Researcher: The target is the ribonuclease E inhibitor RraB from Sphingomonas: MADNDWQQQVLMNEAVFSALTSNGEDLSDGRHVIHYFYDGDVNGLKEVLGNDGYVVSSTQASPGVIAEIFAVTDRNWSESEMKKMCDLANRFGAEYDGWEASMVRQGKQD

The starting nanobody, numbered sequentially along its chain, is: EVQLVESGGGLVQAGGSLRLSCVASGITFGNGSMAWYRQPPGNERDWVATIRKKHTDYADSVKGRFTVSRDNAKNTLYLQMNSLEPEDTATYYCWDFAFNIWGQGTLVTVSS

The predicted pose of the binder on its target:
């Protein structure tokens, strides 16, 4: 049974924020976010997340869900987002594997 | 400048092993997703393996033979390749999601 602790996920977000700021990113910018879920009721997760405005797809080699959204990834957002993602993962018996965000100042291709 | 540099490729007999390395420079290595891809001669680039902070995923063709790992203190991603087959012959690339960048590749040739 999956046991997703949103408070633990919020603590882990500091590594993401440190990586962003040390690479010159501004947290007030919007960026591409990817959330990862594994196992559980894949179809239920996809339906709820899709209705909430995420672009959803299955993971490639293991049962799971990728949920993508564009967001301003500040700390207030991250706290509410972690609670939402962990609550959904627990509701559908999935493991939430955290989120990733794109660089917008460093990774720009011209 | 953000760069990824692969190394460890070479010529190996079928059944052998190699360990590839991908060293990142110009970035602070985090828990973000990274992956290995490969491009066989004359073919498109194929996904091989992805590593995240808690999970790894593998293409069916390499599952059980390849292991992806990383050492964040060294900003290095690894691919341990065991039981190599001639079909594994390819240029191997590492990829970083956050920056959407590729290394220049390292050639692996598996002789029969």
């Amino acid at each position: 049974m999956a046991d997703n602790d949103w408070q633990q996920q919020v603590l882990m977000n500091e590594a993401v924020f440190s990586a962003l700021t040390s690479n010159g990113e501004d947290l007030s910018d919007g960026r591409h976010v990817i959330h990862y879920f594994y196992d559980g009721d894949v179809n239920g997760l996809k339906e709820v997340l899709g209705n909430d405005g995420y672009v959803v797809s299955s993971t490639q080699a293991s049962p799971g869900v990728i949920a993508e959204i564009f967001a301003v990834t500040d700390r207030n957002w991250s706290e509410s987002e972690m609670k939402k993602m962990c609550d959904l993962a627990n509701r559908f018996g999935a493991e939430y594997d955290g989120w990733e965000a794109s660089m917008v100042r460093q990774g720009k291709q011209d | 400048e953000v760069q990824l540099v692969e190394s460890g490729g070479g010529l190996v007999q079928a059944g052998g092993s190699l360990r590839l390395s991908c060293v990142a420079s110009g970035i602070t290595f985090g828990n973000g997703s990274m992956a290995w891809y490969r491009q066989p001669p004359g073919n498109e680039r194929d996904w091989v393996a992805t590593i995240r902070k808690k999970h790894t995923d593998y293409a069916d063709s390499v599952k059980g033979r390849f292991t992806v790992s990383r050492d964040n203190a060294k900003n290095t991603l690894y691919l341990q390749m065991n039981s190599l087959e001639p079909e594994d012959t390819a240029t191997y690339y590492c990829w970083d999601f956050a920056f959407n960048i590729w290394g220049q590749g390292t050639l692996v040739t598996v002789s029969s």

Modeller: None of these binders has been made or tested; structures and outcomes alike are computed.

Researcher: Binder Ala98, in CDR3, makes a backbone hydrogen bond with target Met103. By your best estimate, does phenylalanine in its place strengthen, weaken or preserve binding?

Modeller: Strengthens it greatly, by this estimate, giving a new incumbent. The pose shifts, and Phe98 keeps that bond while resting against target Ala19, Leu20 and Met103. The ring probably covers greasy surface beyond alanine's reach.

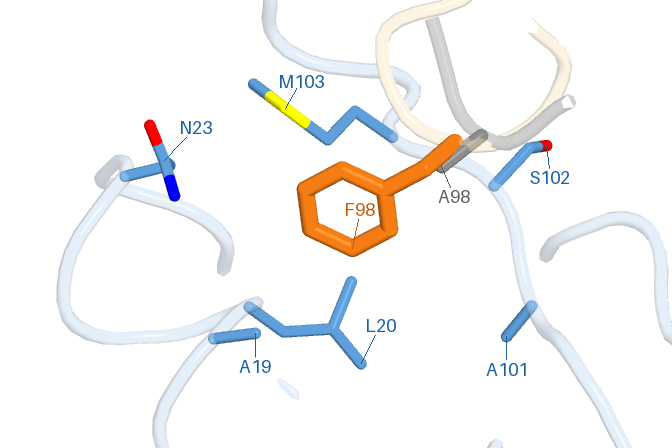
Phenylalanine in place of Ala98 near target Ala19, Leu20 and Met103, with the old side chain gray, the new orange and target residues blue. In every panel, a dashed line is a polar contact in that particular model; the description keeps to bonds found in a majority of the models.

Researcher: In CDR1, Gly32 grazes target Glu100, and Ser33 hydrogen-bonds to target Tyr36 and Glu100. In CDR2, Tyr58's backbone bonds to target Gln60. True or false: alanine, valine and phenylalanine in their respective places weaken predicted binding.

Modeller: True, it becomes far weaker, with no reliable pose. Valine lacks serine's hydroxyl, which may matter, but the three mutations can't be separated.

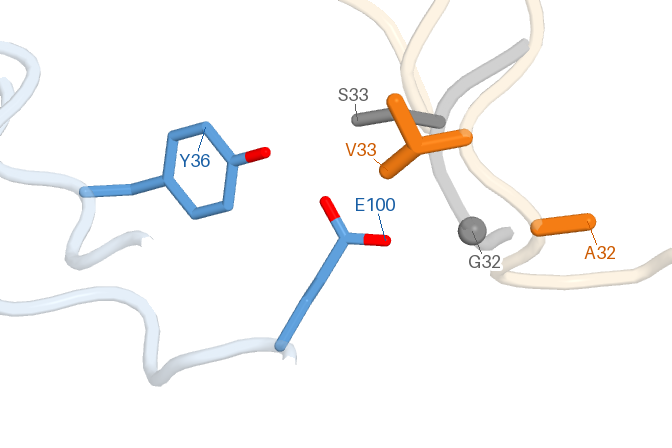
Alanine and valine in place of Gly32 and Ser33, laid onto the earlier pose near target Tyr36 and Glu100.

Researcher: In CDR2, Lys54 forms salt bridges with target Glu95 and Asp97, while His55 contacts target Tyr36, Tyr38, Thr59 and Ile66. Is arginine in place of both, plus lysine in place of Phe98, harmful or helpful?

Modeller: Very harmful, the predictions say, and no convincing arrangement emerges. A charge at the greasy site of Phe98 is one suspect among the three.

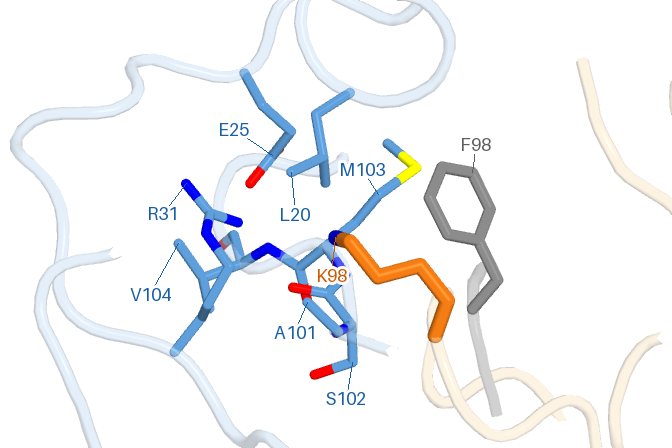
Lysine in place of Phe98, laid onto the earlier pose near target Leu20 and Met103.

Researcher: In CDR3, Phe99 contacts target Met103 and Gln106, which binder Asn100 only brushes. Does tyrosine in place of both, with threonine in place of Gly32 beside target Glu100, make the binder less effective?

Modeller: Yes, much less effective in the predictions. The placement is too uncertain for contacts to explain why.

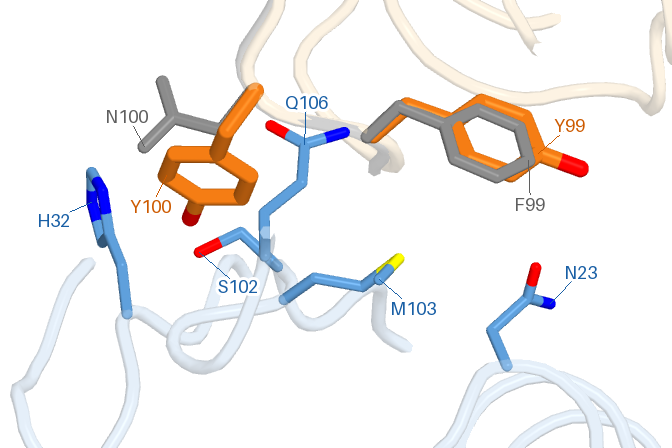
Tyrosines in place of Phe99 and Asn100, laid onto the earlier pose near target Met103 and Gln106.

Researcher: Lys54 lies against target Tyr38 as well as pairing with Glu95 and Asp97. Would arginine in its place, alone, improve on the incumbent?

Modeller: Yes, a predicted improvement, and it becomes the incumbent. Arg54 keeps the same partners, so the contacts don't explain the gain, though its broad charged group may suit the neighbouring acids better.

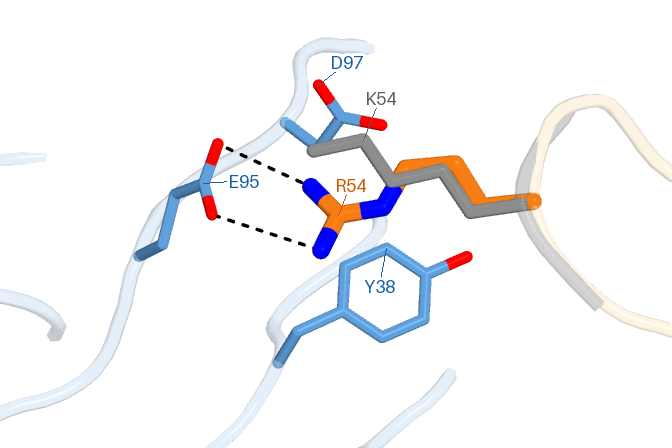
Arginine in place of Lys54 near target Tyr38, Glu95 and Asp97.

Researcher: His55 hydrogen-bonds to target Tyr38 and nestles against Tyr36, Thr59 and Ile66. How would binding shift with arginine in its place?

Modeller: It is predicted to weaken sharply. Arg55 bonds to target Tyr38, Thr59 and the Phe37 backbone, but loses Tyr36 and Ile66. In this pose, the site seems to prefer a compact ring to a long, charged chain.

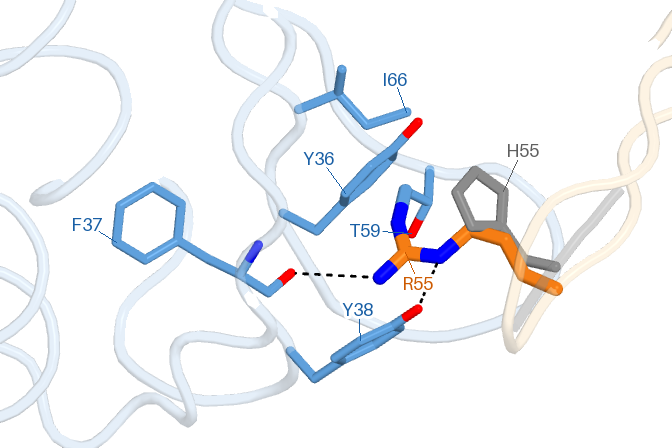
Arginine in place of His55 near target Tyr36, Phe37, Tyr38, Thr59 and Ile66.

Researcher: In CDR1, Asn31 has no lasting target contact and Gly32 just skims target Glu100. What is your estimate for valine and phenylalanine in their respective places, together with arginine in place of His55?

Modeller: Weaker binding, by this estimate. The pose moves, with Val31 and Phe32 meeting the target helix at Val16 and Ala19, and Arg55 pairing with target Asp39 and Glu95. Binder Ser33 and Arg52 lose hydrogen bonds to target Tyr36, and such losses may outweigh the gains.

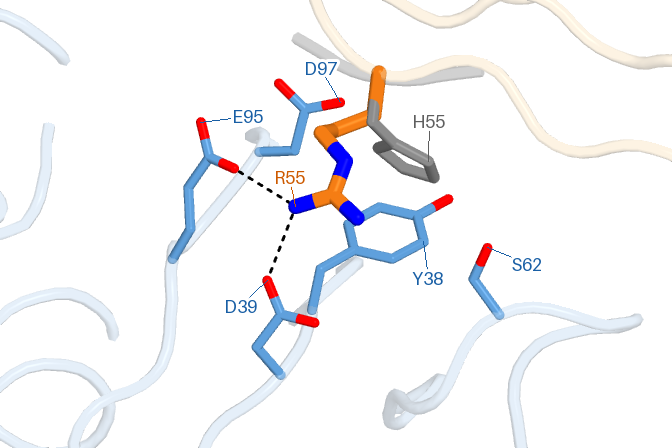
Arginine in place of His55 near target Tyr38, Asp39, Glu95 and Asp97, with the old binder laid onto the new pose.

Researcher: Asp57, in CDR2, touches target Gln60 and bonds to its backbone. True or false: glutamate in its place, with valine and phenylalanine again in place of Asn31 and Gly32, weakens predicted binding.

Modeller: False, it becomes stronger, and this is the new incumbent. In a shifted pose, Val31 meets target Ala15 and Val16, while Phe32 covers Val16, Ala19 and Glu100. Glu57 hydrogen-bonds to target Tyr38 and the loop backbone from Gln60 to Ser62, and binder framework Trp47 settles against that loop. Glutamate's reach and the hydrophobic pair plausibly both contribute, but neither is isolated.

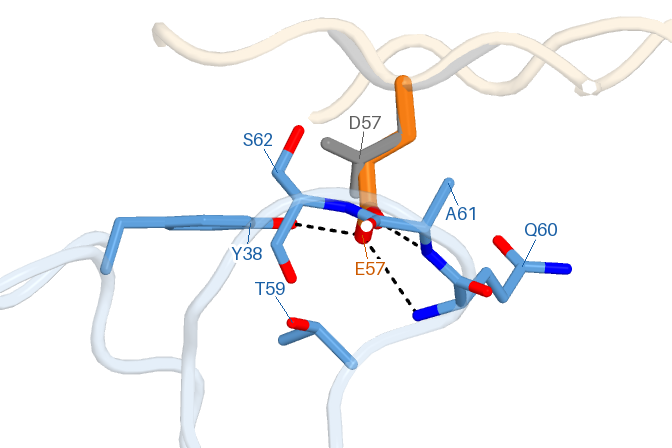
Glutamate in place of Asp57 near target Tyr38 and Thr59 to Ser62, with the old binder laid onto the new pose.

Researcher: Val31 and Phe32 lie on the target helix, and Phe98 now contacts target Leu20, Asn23, Ser102 and Met103. Are aspartate, glycine and alanine in their respective places harmful or helpful?

Modeller: Harmful, as modelled. All three positions lose the helix, and the pose shifts, taking binder Trp47 off the target loop. Stripping away hydrophobic contact is the likely cost.

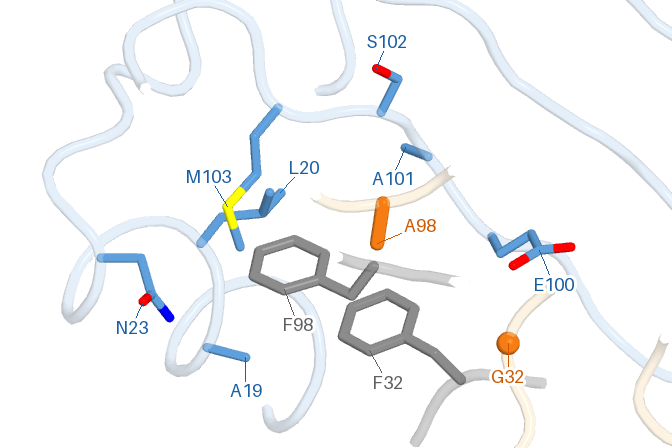
Glycine and alanine in place of Phe32 and Phe98 near target Ala19, Leu20, Glu100 and Met103.

Researcher: Arg52, in CDR2, lies against target Tyr36 and Tyr38 and hydrogen-bonds to both and to Gln60. Does methionine in its place make the binder less effective?

Modeller: Yes, less effective by prediction. Met52 touches target Tyr36 and Ile66 but makes none of those bonds. The binder moves and Val31 leaves the helix, suggesting that arginine's polar tip helps fix the orientation.

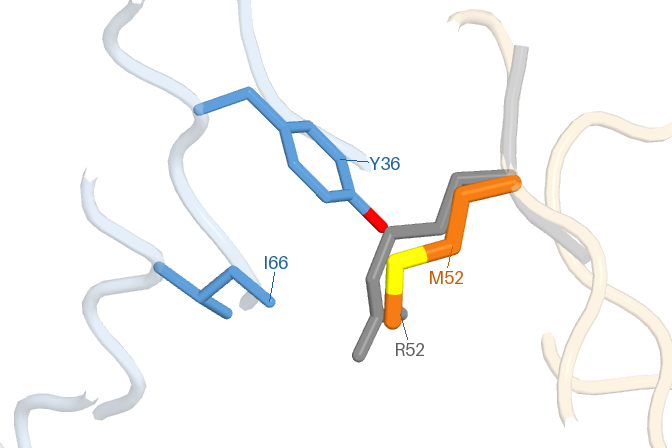
Methionine in place of Arg52 near target Tyr36 and Ile66, with the old binder laid onto the new pose.

Researcher: Phe32 covers target Val16, Ala19 and Glu100, Ser33 bonds to that glutamate through side chain and backbone, and Tyr58 grazes target Ala61. Would tyrosine, glycine and tryptophan in their respective places improve our hit?

Modeller: No, a large predicted setback. Tyr32 only brushes those partners and Gly33 keeps just the backbone bond, although Trp58 gains a backbone bond to target Gln60. Looser helix contact and the missing serine hydroxyl could each be responsible.

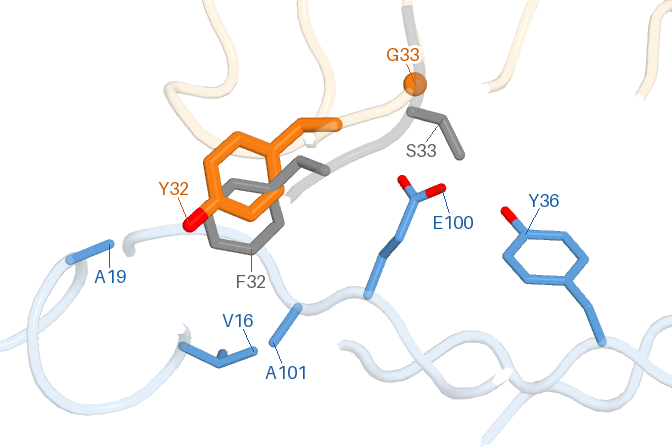
Tyrosine and glycine in place of Phe32 and Ser33 near target Val16, Ala19 and Glu100.

Researcher: How would binding shift with only methionine in place of Tyr58, which skims target Ala61?

Modeller: It would probably not shift, by this prediction, so the incumbent stays. Met58 is just as peripheral, and this side chain seems to contribute little.

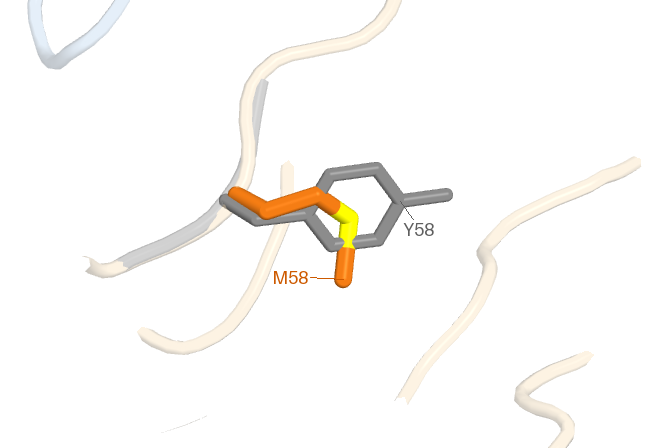
Methionine in place of Tyr58, with no target residue close enough to be drawn.

Researcher: Phe98 sits against target Leu20, Asn23, Ser102 and Met103. By your estimate, does histidine in its place strengthen, weaken or preserve binding?

Modeller: Weakens it greatly, by this estimate. His98 contacts only Met103, with a backbone bond there. As with alanine, the helix goes uncovered, so the site apparently needs a large nonpolar side chain.

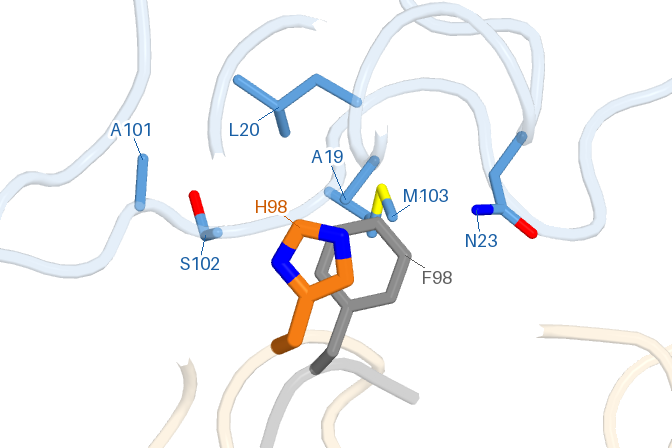
Histidine in place of Phe98 near target Leu20, Asn23, Ser102 and Met103.

Researcher: Arg54 has a salt bridge to target Glu95 and a backbone bond to Asp97. True or false: glutamate in its place weakens predicted binding.

Modeller: True, it becomes much weaker. Glu54 finds no stable partner, the pose changes, and binder Val31 comes off the helix. The target's acids probably repel it, whereas lysine and arginine both pair with them.

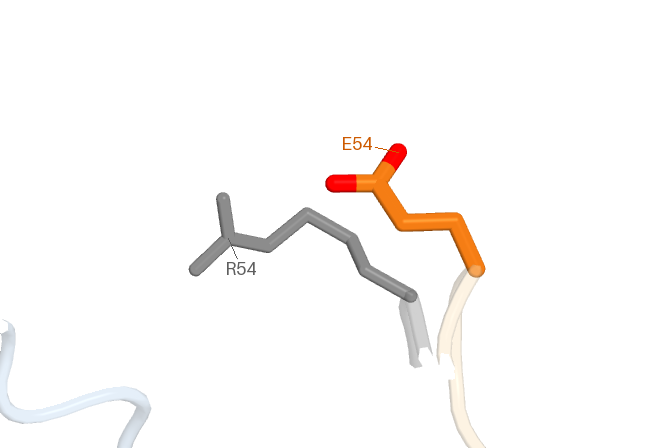
Glutamate in place of Arg54, with the old binder laid onto the new pose and no target residue close enough to be drawn.

Researcher: Is glycine in place of Arg52, the partner of target Tyr36, Tyr38 and Gln60, harmful or helpful?

Modeller: Severely harmful, in the predictions. Gly52 holds nothing, and the binder shifts as Val31 again loses the helix. Methionine costs less, perhaps because it still rests against target Tyr36, so both bulk and hydrogen bonding seem to count.

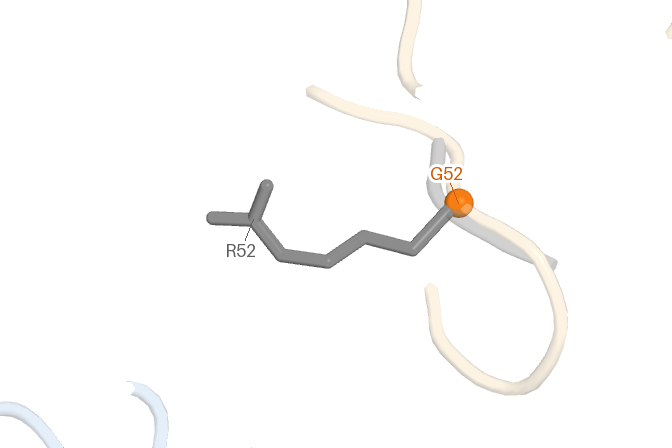
Glycine in place of Arg52, with the old binder laid onto the new pose and no target residue close enough to be drawn.

Researcher: His55 now lies against target Tyr38 and hydrogen-bonds to Glu95 and Asp97. Does arginine in its place make this incumbent less effective?

Modeller: No, it is predicted to be about equally effective, so histidine stays. Arg55 keeps those neighbours and forms salt bridges with target Asp39 and Glu95. The position now faces acids rather than Tyr36 and Ile66, which may explain why a previously costly mutation is tolerated.

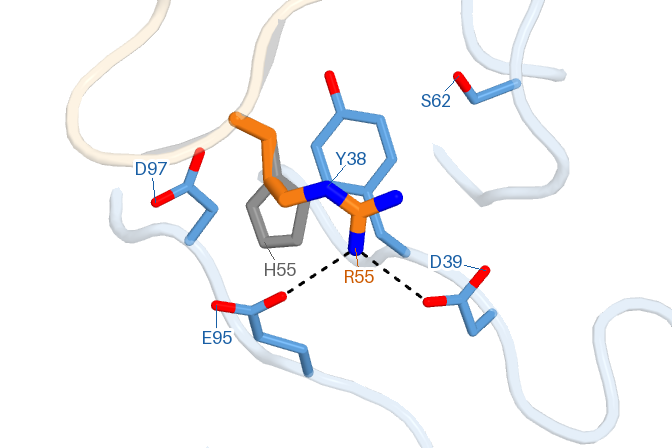
Arginine in place of His55 near target Tyr38, Asp39, Glu95 and Asp97.

Researcher: Which design is best overall?

Modeller: The one with valine in place of Asn31, phenylalanines in place of Gly32 and Ala98, arginine in place of Lys54 and glutamate in place of Asp57. It has a confidently modelled interface and is predicted to bind far better than the start: EVQLVESGGGLVQAGGSLRLSCVASGITFGVFSMAWYRQPPGNERDWVATIRKRHTEYADSVKGRFTVSRDNAKNTLYLQMNSLEPEDTATYYCWDFFFNIWGQGTLVTVSS

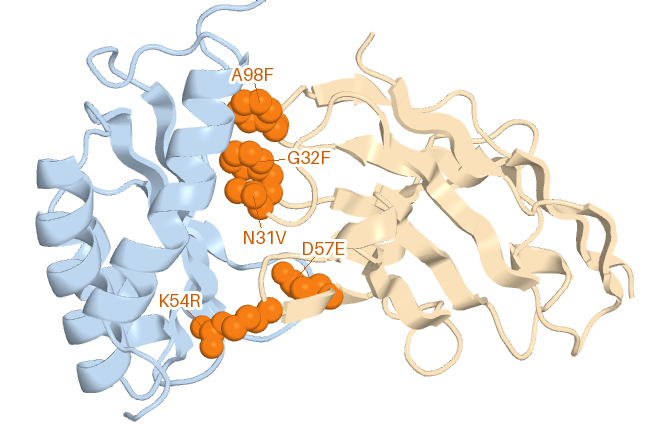
The whole final complex, with the target pale blue, the binder pale orange and side chains that differ from the start as orange spheres.

Researcher: What does this target want from a binder?

Modeller: The predictions favor hydrophobic cover for the target's helix and Met103, most clearly from binder Phe98, with Val31 and Phe32 supported only in combination. Along the target's strands they favor polar partners: binder Arg52 for Tyr36 and Tyr38, Arg54 for Glu95, and probably Ser33 for Glu100. Binder Glu57 appears to suit the backbone of the target's Gln60 loop.

Binder position 58 tolerates methionine, while arginine at 55 depends on the setting and never beats histidine. The predictions argue against a small or polar residue at binder position 98, an acid at 54, and giving up the reach and hydrogen bonds of Arg52.